# Nanobody against a bacterial GIY-YIG nuclease family protein

## The starting design

The target is a bacterial GIY-YIG nuclease family protein, and the sequence used here may be only one domain of it. The binder is a nanobody, a single antibody domain that usually meets its target through three loops, CDR1, CDR2 and CDR3. Residues are numbered sequentially along each chain as shown.

Target sequence: MVWCLYVVRTIDRHLYAGVSTDVERRFAEHLRQGPKAARYLRAHQPAALVFSQEIGSRSLALKVEYRFKQLTRPQKERIVRAGQLCFDEESGRIEVPMC

Starting nanobody sequence: DVQLVESGGGLVQAGGSLRVSCAASGRTFSILLTGWFRQAPGKEREFVAAITLSGRYTYYADSVKGRFTISRDSAKNTVYLQMNSLKPEDTAVYYCAAARELDLDRVPLEEEYDYWGQGTQVTVSS

Modelled complex:
């Protein structure tokens, strides 16, 4: 079971990051705005899925998610535009600058 | 960057079948939706079908529903369009296109597709 990092852009142009083994299902849950939708995305309505990348184990994906959330907005935007992030497979540390 | 290469076009008689393929190479990890458009001589390019990265969601133009099937082989980075019950009106150049953003509620407008192939000719004779 492979965990992915994904990023959603909201209608008001914020970025939300999460992890899932089925990104398209998870994004559909956010779009529906029901009890499965993330609290942040209920306050900031989702507009589009803008990034998805397979990471690995749940533990590694959670580390990468944590590190991604610590990045500056320009760094996050650069990763989204590139469509890929580079990370250390043991620590989850994200390489910046990147591709 | 991303390159899309269509193949499988050709000449087929009305009522026949044909499968066209779109192979993606390069930085393909950024693609979230892949689709097909077609353009007949003297007409505007029109949407045909699209499929999401996971294959869970598919979209079809009304004119091809029930006759065409879009599918993907993720291991080969290849999207297929199976065209059955072909009509002379299906004659066109078929273009593969790919988008980096996905909105599950609608197919992206033609201008929102980031990458385009060179096209493959499909000719359906009467």
């Amino acid at each position: 079971m492979v965990w992915c990092l994904y990023v959603v852009r909201t209608i008001d142009r914020h970025l939300y990051a999460g992890v899932s083994t089925d990104v398209e299902r998870r994004f559909a849950e956010h779009l529906r705005q029901g009890p499965k939708a993330a609290r942040y995305l209920r306050a900031h309505q989702p507009a589009a899925l803008v990034f998805s990348q397979e990471i690995g184990s749940r533990s590694l994906a959670l580390k990468v998610e944590y590190r991604f959330k610590q990045l500056t907005r320009p760094q996050k935007e650069r990763i989204v535009r590139a469509g890929q992030l580079c990370f250390d497979e043991e620590s989850g540390r994200i390489e910046v600058p990147m591709c | 960057d991303v390159q899309l290469v269509e193949s499988g076009g050709g000449l087929v008689q009305a009522g026949g079948s044909l499968r066209v393929s779109c192979a993606a190479s390069g930085r393909t990890f950024s693609i979230l939706l892949t689709g097909w458009f077609r353009q007949a001589p003297g007409k505007e390019r029109e949407f045909v079908a699209a499929i999401t990265l996971s294959g869970r969601y598919t979209y079809y133009a009304d004119s091809v529903k029930g006759r065409f099937t879009i599918s993907r082989d993720s291991a080969k980075n290849t999207v297929y369009l199976q065209m059955n019950s072909l009509k002379p009106e299906d004659t066109a150049v078929y273009y593969c296109a790919a988008a980096r953003e996905l909105d599950l509620d609608r197919v992206p407008l033609e201008e929102e597709y980031d990458y385009w192939g060179q096209g493959t000719q499909v000719t359906v004779s009467s």

Everything below, structures and outcomes alike, is computed at the modelled interface; nothing has been measured.

The starting design does not settle into a docked arrangement that the prediction supports with confidence, so its contacts can't be read residue by residue. Its CDR2 carries Thr52, Leu53, Ser54, Arg56 and Tyr57. Its long CDR3 mixes hydrophobic residues with several acidic ones, including Asp103. Each round tests a swap on the best design so far, and a swap is carried forward only if it is predicted to improve on that design.

## Thr52Arg

This swap replaces a small polar side chain in CDR2 with a long, positively charged one. For the binder in complex with the target, the Thr52Arg variant is predicted to be an affinity-reducing change, so Thr52 stays. Neither version docks confidently, so the contacts give no reason for the result.

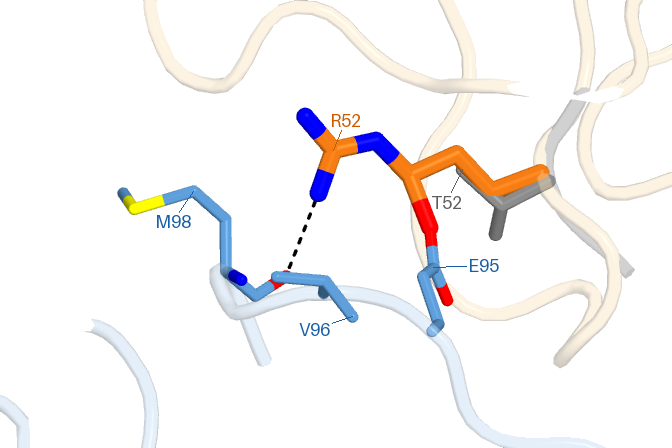
Close-up of Thr52Arg, the old binder laid onto the new pose, with the old side chain in gray, the new one in orange and target residues Glu95, Val96 and Met98 in blue. The close-ups each come from a single predicted structure, whose polar contacts are dashed; the description keeps to bonds found in a majority of the models.

## Arg56Glu

Here the charge at CDR2 position 56 flips from positive to negative. The modelled complex suggests that Arg56Glu, versus the best design so far, loosens binding to the target. Arg56 is kept. A charge reversal can matter a great deal, but with no dependable pose before or after, its partner on the target can't be named at this stage.

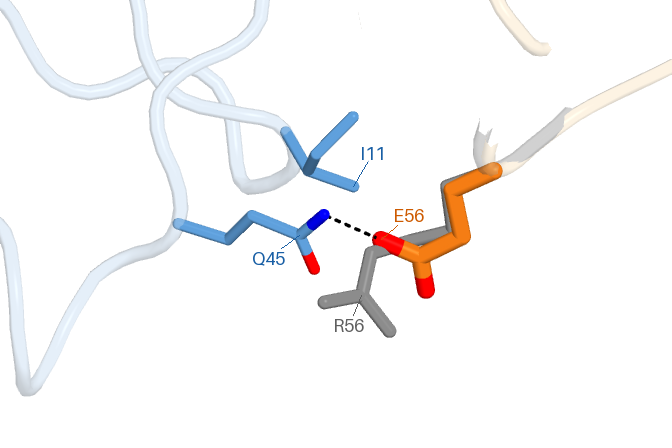
Close-up of Arg56Glu, the old binder laid onto the new pose, with target residues Ile11 and Gln45.

## Tyr57Gln

At the next position in CDR2, an aromatic ring gives way to a smaller, polar amide. Tyr57Gln likely disfavors complex formation, according to the prediction, and Tyr57 remains. Glutamine can still hydrogen-bond but has no ring to pack with. Whether that is the cause is open, since the docking is still uncertain on both sides of the swap.

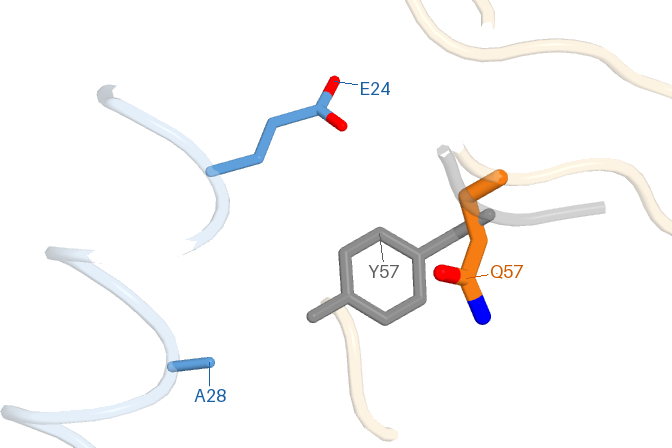
Close-up of Tyr57Gln, with target residues Glu24 and Ala28.

## Asp103Asn

This swap, in CDR3, removes a negative charge while barely changing the side chain's size. For the binder in complex with the target, the Asp103Asn variant is predicted to be a strongly affinity-enhancing change, and it is carried forward. The model now shows Asn103 lightly touching the target's Phe27 and Ala47. Both have nonpolar side chains, so a neutral amide probably sits there at less cost than a charged acid.

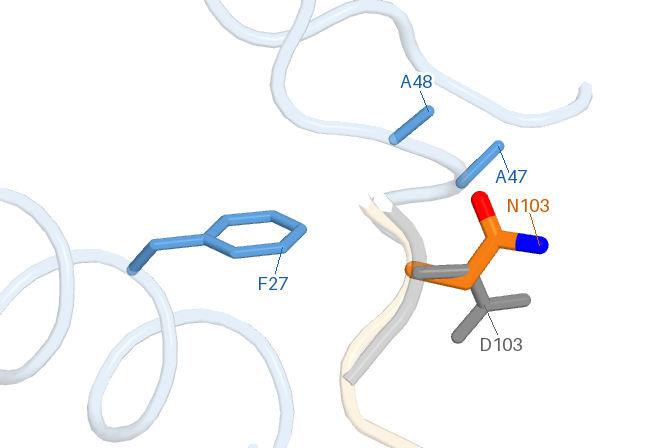
Close-up of Asp103Asn, with target residues Phe27, Ala47 and Ala48.

## Leu32Phe

In CDR1, a branched aliphatic side chain becomes a larger aromatic one. The modelled complex suggests that Leu32Phe, versus the best design so far, loosens binding to the target, so Leu32 stays. Leucine rests against the target's Leu49 and Val50; phenylalanine keeps both and reaches Phe51 and Ser52 as well. Elsewhere, though, the binder's Tyr57 loses its packing on Glu24 and Arg100 its packing on Arg81. The bulkier ring may gain its own contacts at the expense of the other loops.

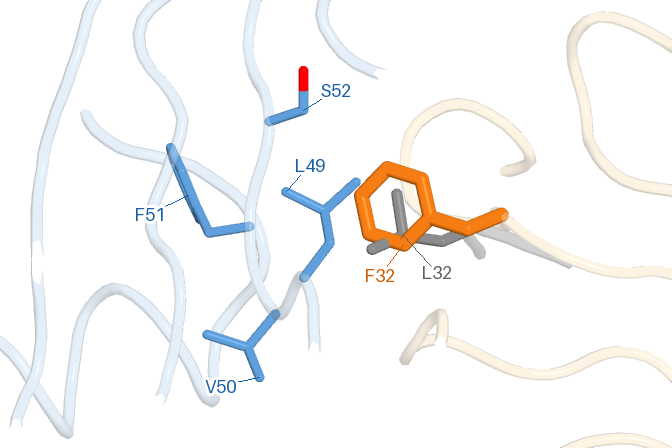
Close-up of Leu32Phe, with target residues Leu49, Val50, Phe51 and Ser52.

## Leu102Met

Methionine is also hydrophobic, but longer and more flexible than the leucine it replaces in CDR3. Leu102Met likely disfavors complex formation in the model, and Leu102 is kept. The backbone-to-backbone hydrogen bond with the target's Leu49 survives, as does the packing on that residue. Met102 adds contact with Glu24, while the binder's Tyr57 loses its own contact there. A flexible side chain may simply be a poorer fit than a compact one.

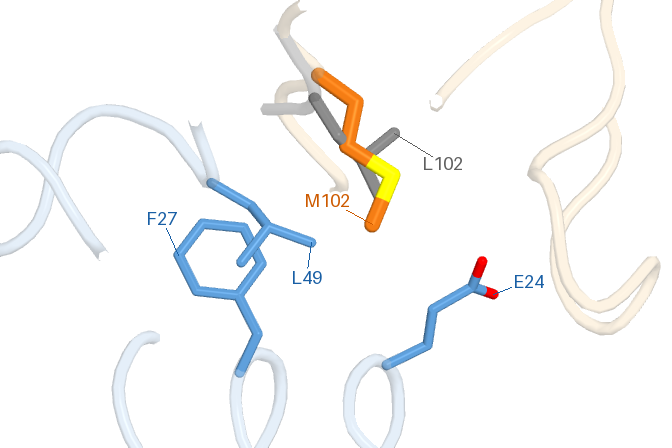
Close-up of Leu102Met, with target residues Glu24, Phe27 and Leu49.

## Leu32Tyr

Position 32 now receives an aromatic ring that also carries a hydroxyl. For the binder in complex with the target, the Leu32Tyr variant is predicted to be a strongly affinity-reducing change, and Leu32 stays again. Leucine's packing on Leu49 and Val50 can't be compared with anything, because the tyrosine version has no trustworthy pose. Like phenylalanine, tyrosine may be too bulky here, and its polar group is a further mismatch with a nonpolar surface.

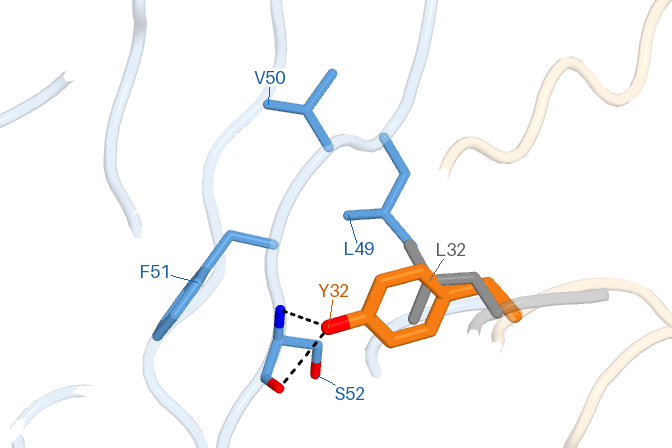
Close-up of Leu32Tyr, with target residues Leu49, Val50, Phe51 and Ser52.

## Pro108Gly

This swap exchanges the most rigid residue for the most flexible one, late in CDR3. The modelled complex suggests that Pro108Gly, versus the best design so far, tightens binding to the target, and it is carried forward. Neither residue makes a lasting contact with the target, so any benefit is indirect, perhaps through a change in loop flexibility. The visible difference is in CDR2, where Arg56 now packs on Glu24 and Arg25, despite sharing a positive charge with Arg25.

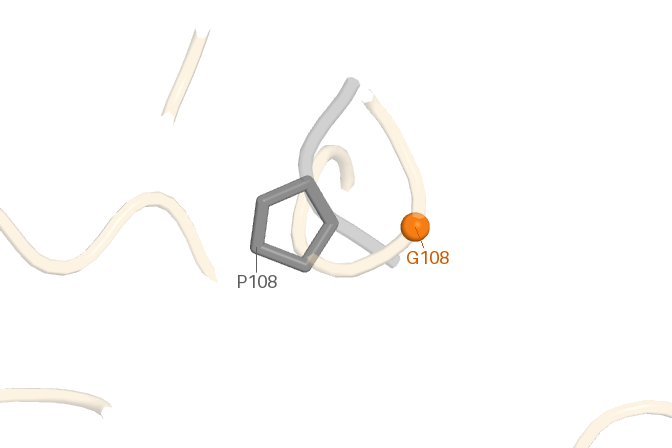
Close-up of Pro108Gly, the old binder laid onto the new pose, with no target residue close enough to be drawn.

## Arg100Glu

In CDR3, a positive charge becomes a negative one. Arg100Glu likely disfavors complex formation, with a large predicted loss, so Arg100 stays. Arginine lightly touches Leu49, Val50 and Arg81; glutamate keeps the first two but not Arg81, even though opposite charges might be expected to attract. CDR2 also moves: Leu53 loses its backbone hydrogen bond to Glu24, and Arg56 and Tyr57 turn to Asp22. The shorter acid probably can't replace arginine's reach.

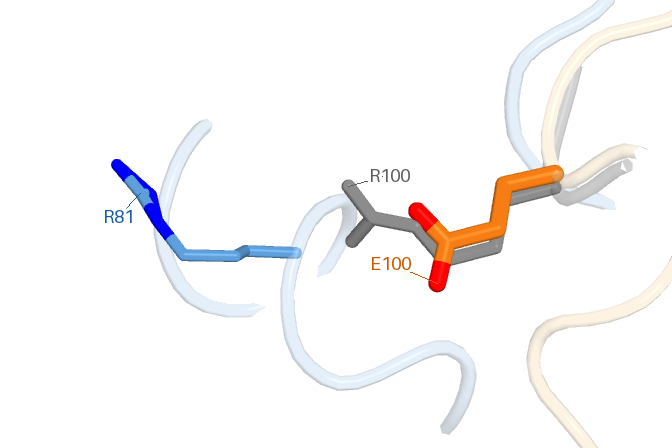
Close-up of Arg100Glu, with target residue Arg81.

## Leu102Val

Valine trims the CDR3 leucine and places its branch closer to the backbone. For the binder in complex with the target, the Leu102Val variant is predicted to be a strongly affinity-reducing change. Leu102 is retained. The backbone pairing with Leu49 persists, and so does packing on that residue, but contact with the target's Phe27 disappears, along with the packing of Arg56 on Glu24 and Arg25. The smaller side chain probably leaves Phe27 poorly covered.

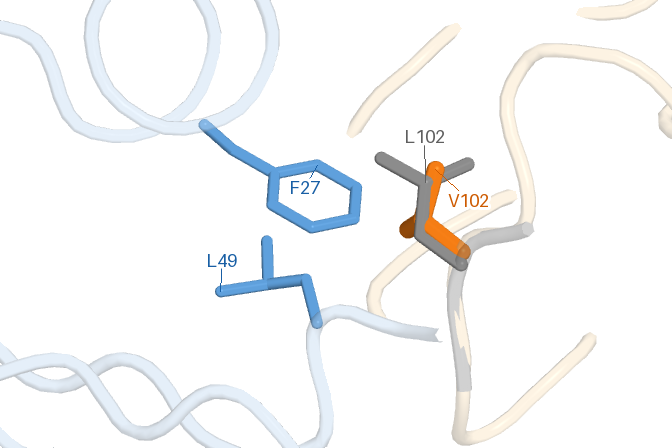
Close-up of Leu102Val, with target residues Phe27 and Leu49.

## Leu102Ile

Isoleucine has as many carbons as leucine, arranged differently. The modelled complex suggests that Leu102Ile, versus the best design so far, loosens binding to the target by a wide margin, and leucine stays. The losses match those of valine: Phe27 is no longer packed, and Arg56 leaves Glu24 and Arg25, while the link to Leu49 holds. Since bulk is unchanged, side-chain shape seems to matter here.

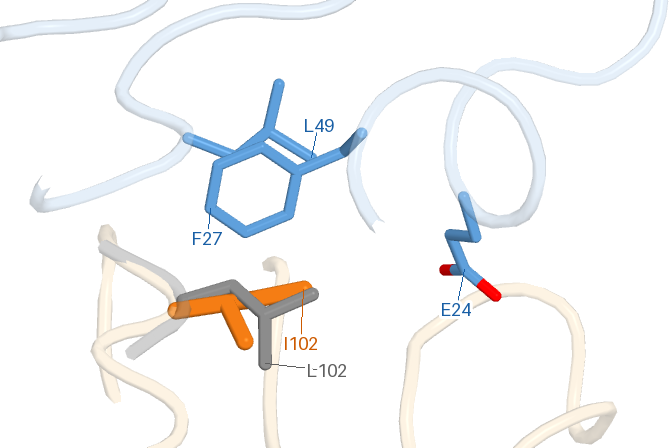
Close-up of Leu102Ile, with target residues Glu24, Phe27 and Leu49.

## Arg27Gln

This CDR1 swap shortens the side chain and removes its positive charge. Arg27Gln likely disfavors complex formation in the prediction, so Arg27 stays. Arginine's side chain hydrogen-bonds to the backbone of Ala82; glutamine holds no steady contact, perhaps because it is shorter. CDR2 rearranges too, with Leu53 losing its backbone hydrogen bond to Glu24 while Arg56 and Tyr57 pick up bonds to Thr21 and Asp22.

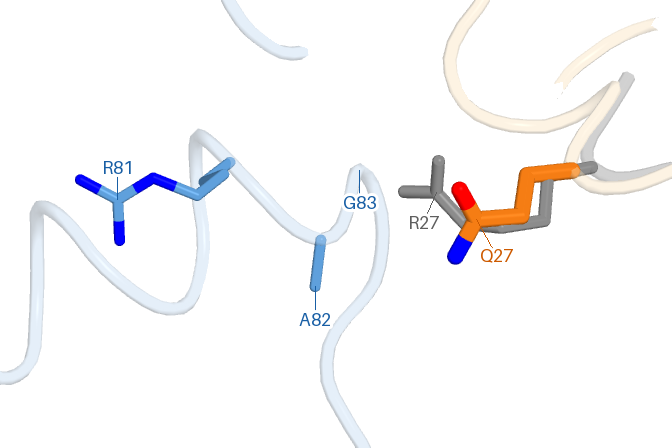
Close-up of Arg27Gln, with target residues Arg81, Ala82 and Gly83.

## Leu53Arg

In CDR2, a hydrophobic residue gives way to a long, charged one. For the binder in complex with the target, the Leu53Arg variant is predicted to be an affinity-enhancing change, and it is carried forward. The backbone hydrogen bond from position 53 to Glu24 is unaffected. What is new is a hydrogen bond from the arginine side chain to the backbone of Ser52, an interaction that leucine's nonpolar side chain cannot make.

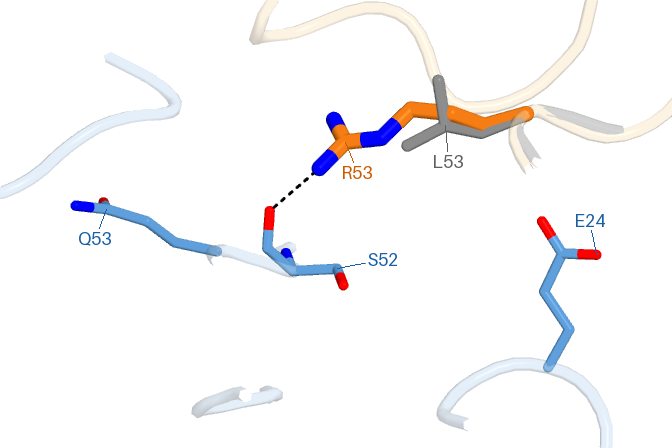
Close-up of Leu53Arg, with target residues Glu24, Ser52 and Gln53.

## Asn103Trp

Position 103 is tested again, with a large aromatic in place of the small amide. The modelled complex suggests that Asn103Trp, versus the best design so far, does not appreciably change binding to the target, and Asn103 is kept. Asparagine's hydrogen bond to the backbone of Ala47 is exchanged for tryptophan's packing on Ala47 and Ala48, and the binder's Arg27 now packs on Ala82. Hydrophobic contact probably offsets the lost hydrogen bond.

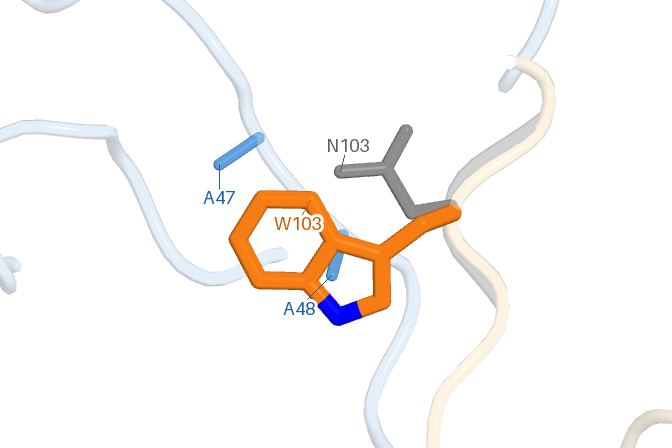
Close-up of Asn103Trp, with target residues Ala47 and Ala48.

## Arg56Asn

This time the CDR2 arginine becomes a short, neutral amide. Arg56Asn likely disfavors complex formation, by the model's account, so Arg56 stays. Arginine forms a salt bridge with Asp22 and packs on Glu24 and Arg25. Asparagine only grazes Glu24, and the binder's Tyr57 loses its contact with Ala28. Without a positive charge, the salt bridge is impossible, which probably outweighs any relief from the nearby Arg25.

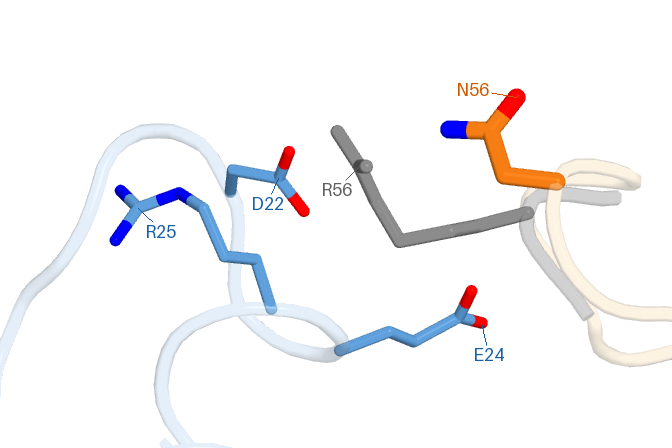
Close-up of Arg56Asn, with target residues Asp22, Glu24 and Arg25.

## Tyr57Pro

Proline replaces the CDR2 tyrosine, removing the ring and stiffening the backbone. For the binder in complex with the target, the Tyr57Pro variant is predicted to be a strongly affinity-reducing change, and Tyr57 is kept. Tyrosine packs on Glu24 and Ala28; proline reaches only Glu24. Nearby, Arg53 loses its backbone hydrogen bond to Glu24 and Arg56 its packing there. Loss of the broad aromatic surface is a likely contributor.

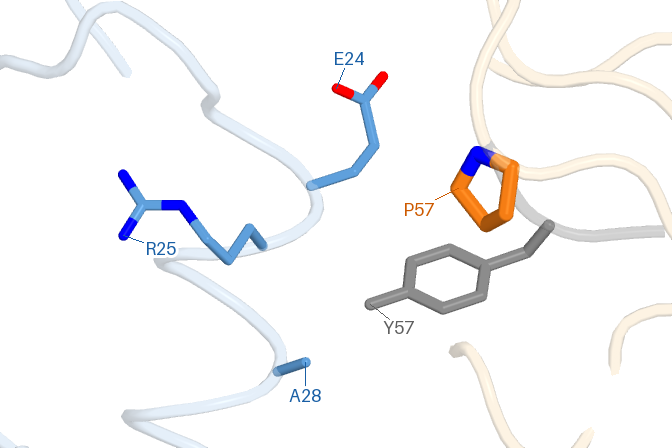
Close-up of Tyr57Pro, with target residues Glu24, Arg25 and Ala28.

## Arg100Lys

Lysine preserves the positive charge in CDR3 but offers fewer hydrogen-bonding groups. The modelled complex suggests that Arg100Lys, versus the best design so far, leaves binding to the target about the same, and Arg100 stays. Arginine hydrogen-bonds to the backbone of Val80 and Arg81 and packs on Arg81; lysine keeps only the bond to the backbone of Arg81. That remaining bond may be enough.

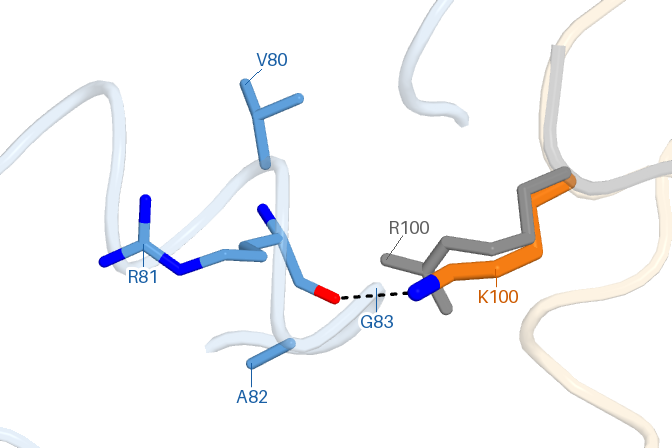
Close-up of Arg100Lys, with target residues Val80, Arg81, Ala82 and Gly83.

## Ser54Gly

This swap strips the side chain from a CDR2 serine. Ser54Gly likely leaves complex formation about as favorable as before, and Ser54 is kept. Serine bonds to Glu24 through both its backbone and its side chain; glycine retains the backbone bond alone. Arg56 gains a backbone hydrogen bond to the same glutamate, which may make up for the loss.

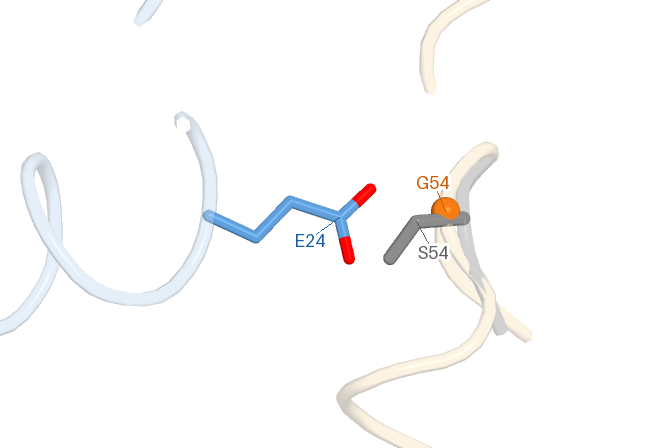
Close-up of Ser54Gly, with target residue Glu24.

## The final design

The best design overall is the starting nanobody with Leu53Arg/Asp103Asn/Pro108Gly. It is predicted to be far better than the start, and its modelled interface is now confident.

Final nanobody sequence: DVQLVESGGGLVQAGGSLRVSCAASGRTFSILLTGWFRQAPGKEREFVAAITRSGRYTYYADSVKGRFTISRDSAKNTVYLQMNSLKPEDTAVYYCAAARELNLDRVGLEEEYDYWGQGTQVTVSS

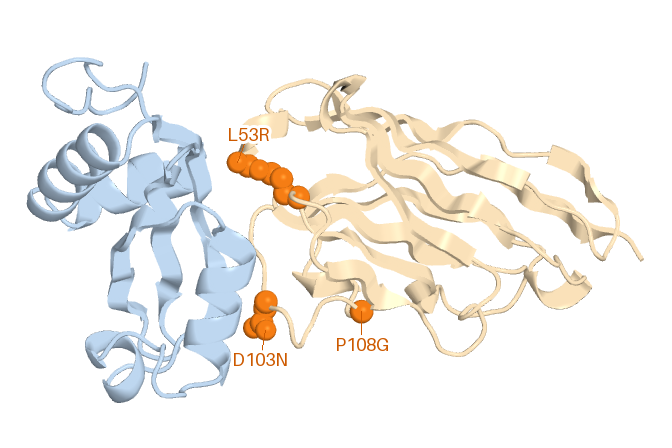
The whole final complex, target in pale blue and binder in pale orange, with the side chains that differ from the start as orange spheres.

## What this target wants from a binder

The predictions favor a binder whose CDR2 gathers around the target's Glu24 while CDR1 and CDR3 cover the nonpolar patch formed by Phe27 and Leu49 to Val50.

In CDR2, position 56 favors arginine, which pairs with Asp22; neutral and acidic replacements both fare worse. Position 57 favors tyrosine's aromatic ring over glutamine or proline. Arginine at 53 adds a hydrogen bond to the target's backbone. Position 54 tolerates glycine, so its side chain seems dispensable. Thr52 contacts Glu24 in the final model, and arginine is disfavored there, though that test came before any confident pose.

In CDR3, position 102 is the most exacting: it favors leucine over methionine, valine and isoleucine, so hydrophobicity alone is not enough. Position 103 favors a neutral residue over aspartate, with asparagine and tryptophan about equal. Position 100 favors a positive charge, lysine serving about as well as arginine, while glutamate is strongly disfavored. Glycine at 108 helps without touching the target, for reasons the contacts leave unclear.

In CDR1, position 32 favors leucine over larger aromatics, and position 27 favors arginine, which bonds to the backbone of Ala82. Phe29 and Leu104 also pack on the target in the final model, but neither was varied, so their importance is untested.

The main things to avoid are acidic side chains at 56, 100 and 103, bulky rings at 32, and any reshaping of the leucine at 102. Because many swaps also shift contacts in other loops, each preference is best read as belonging to this pose.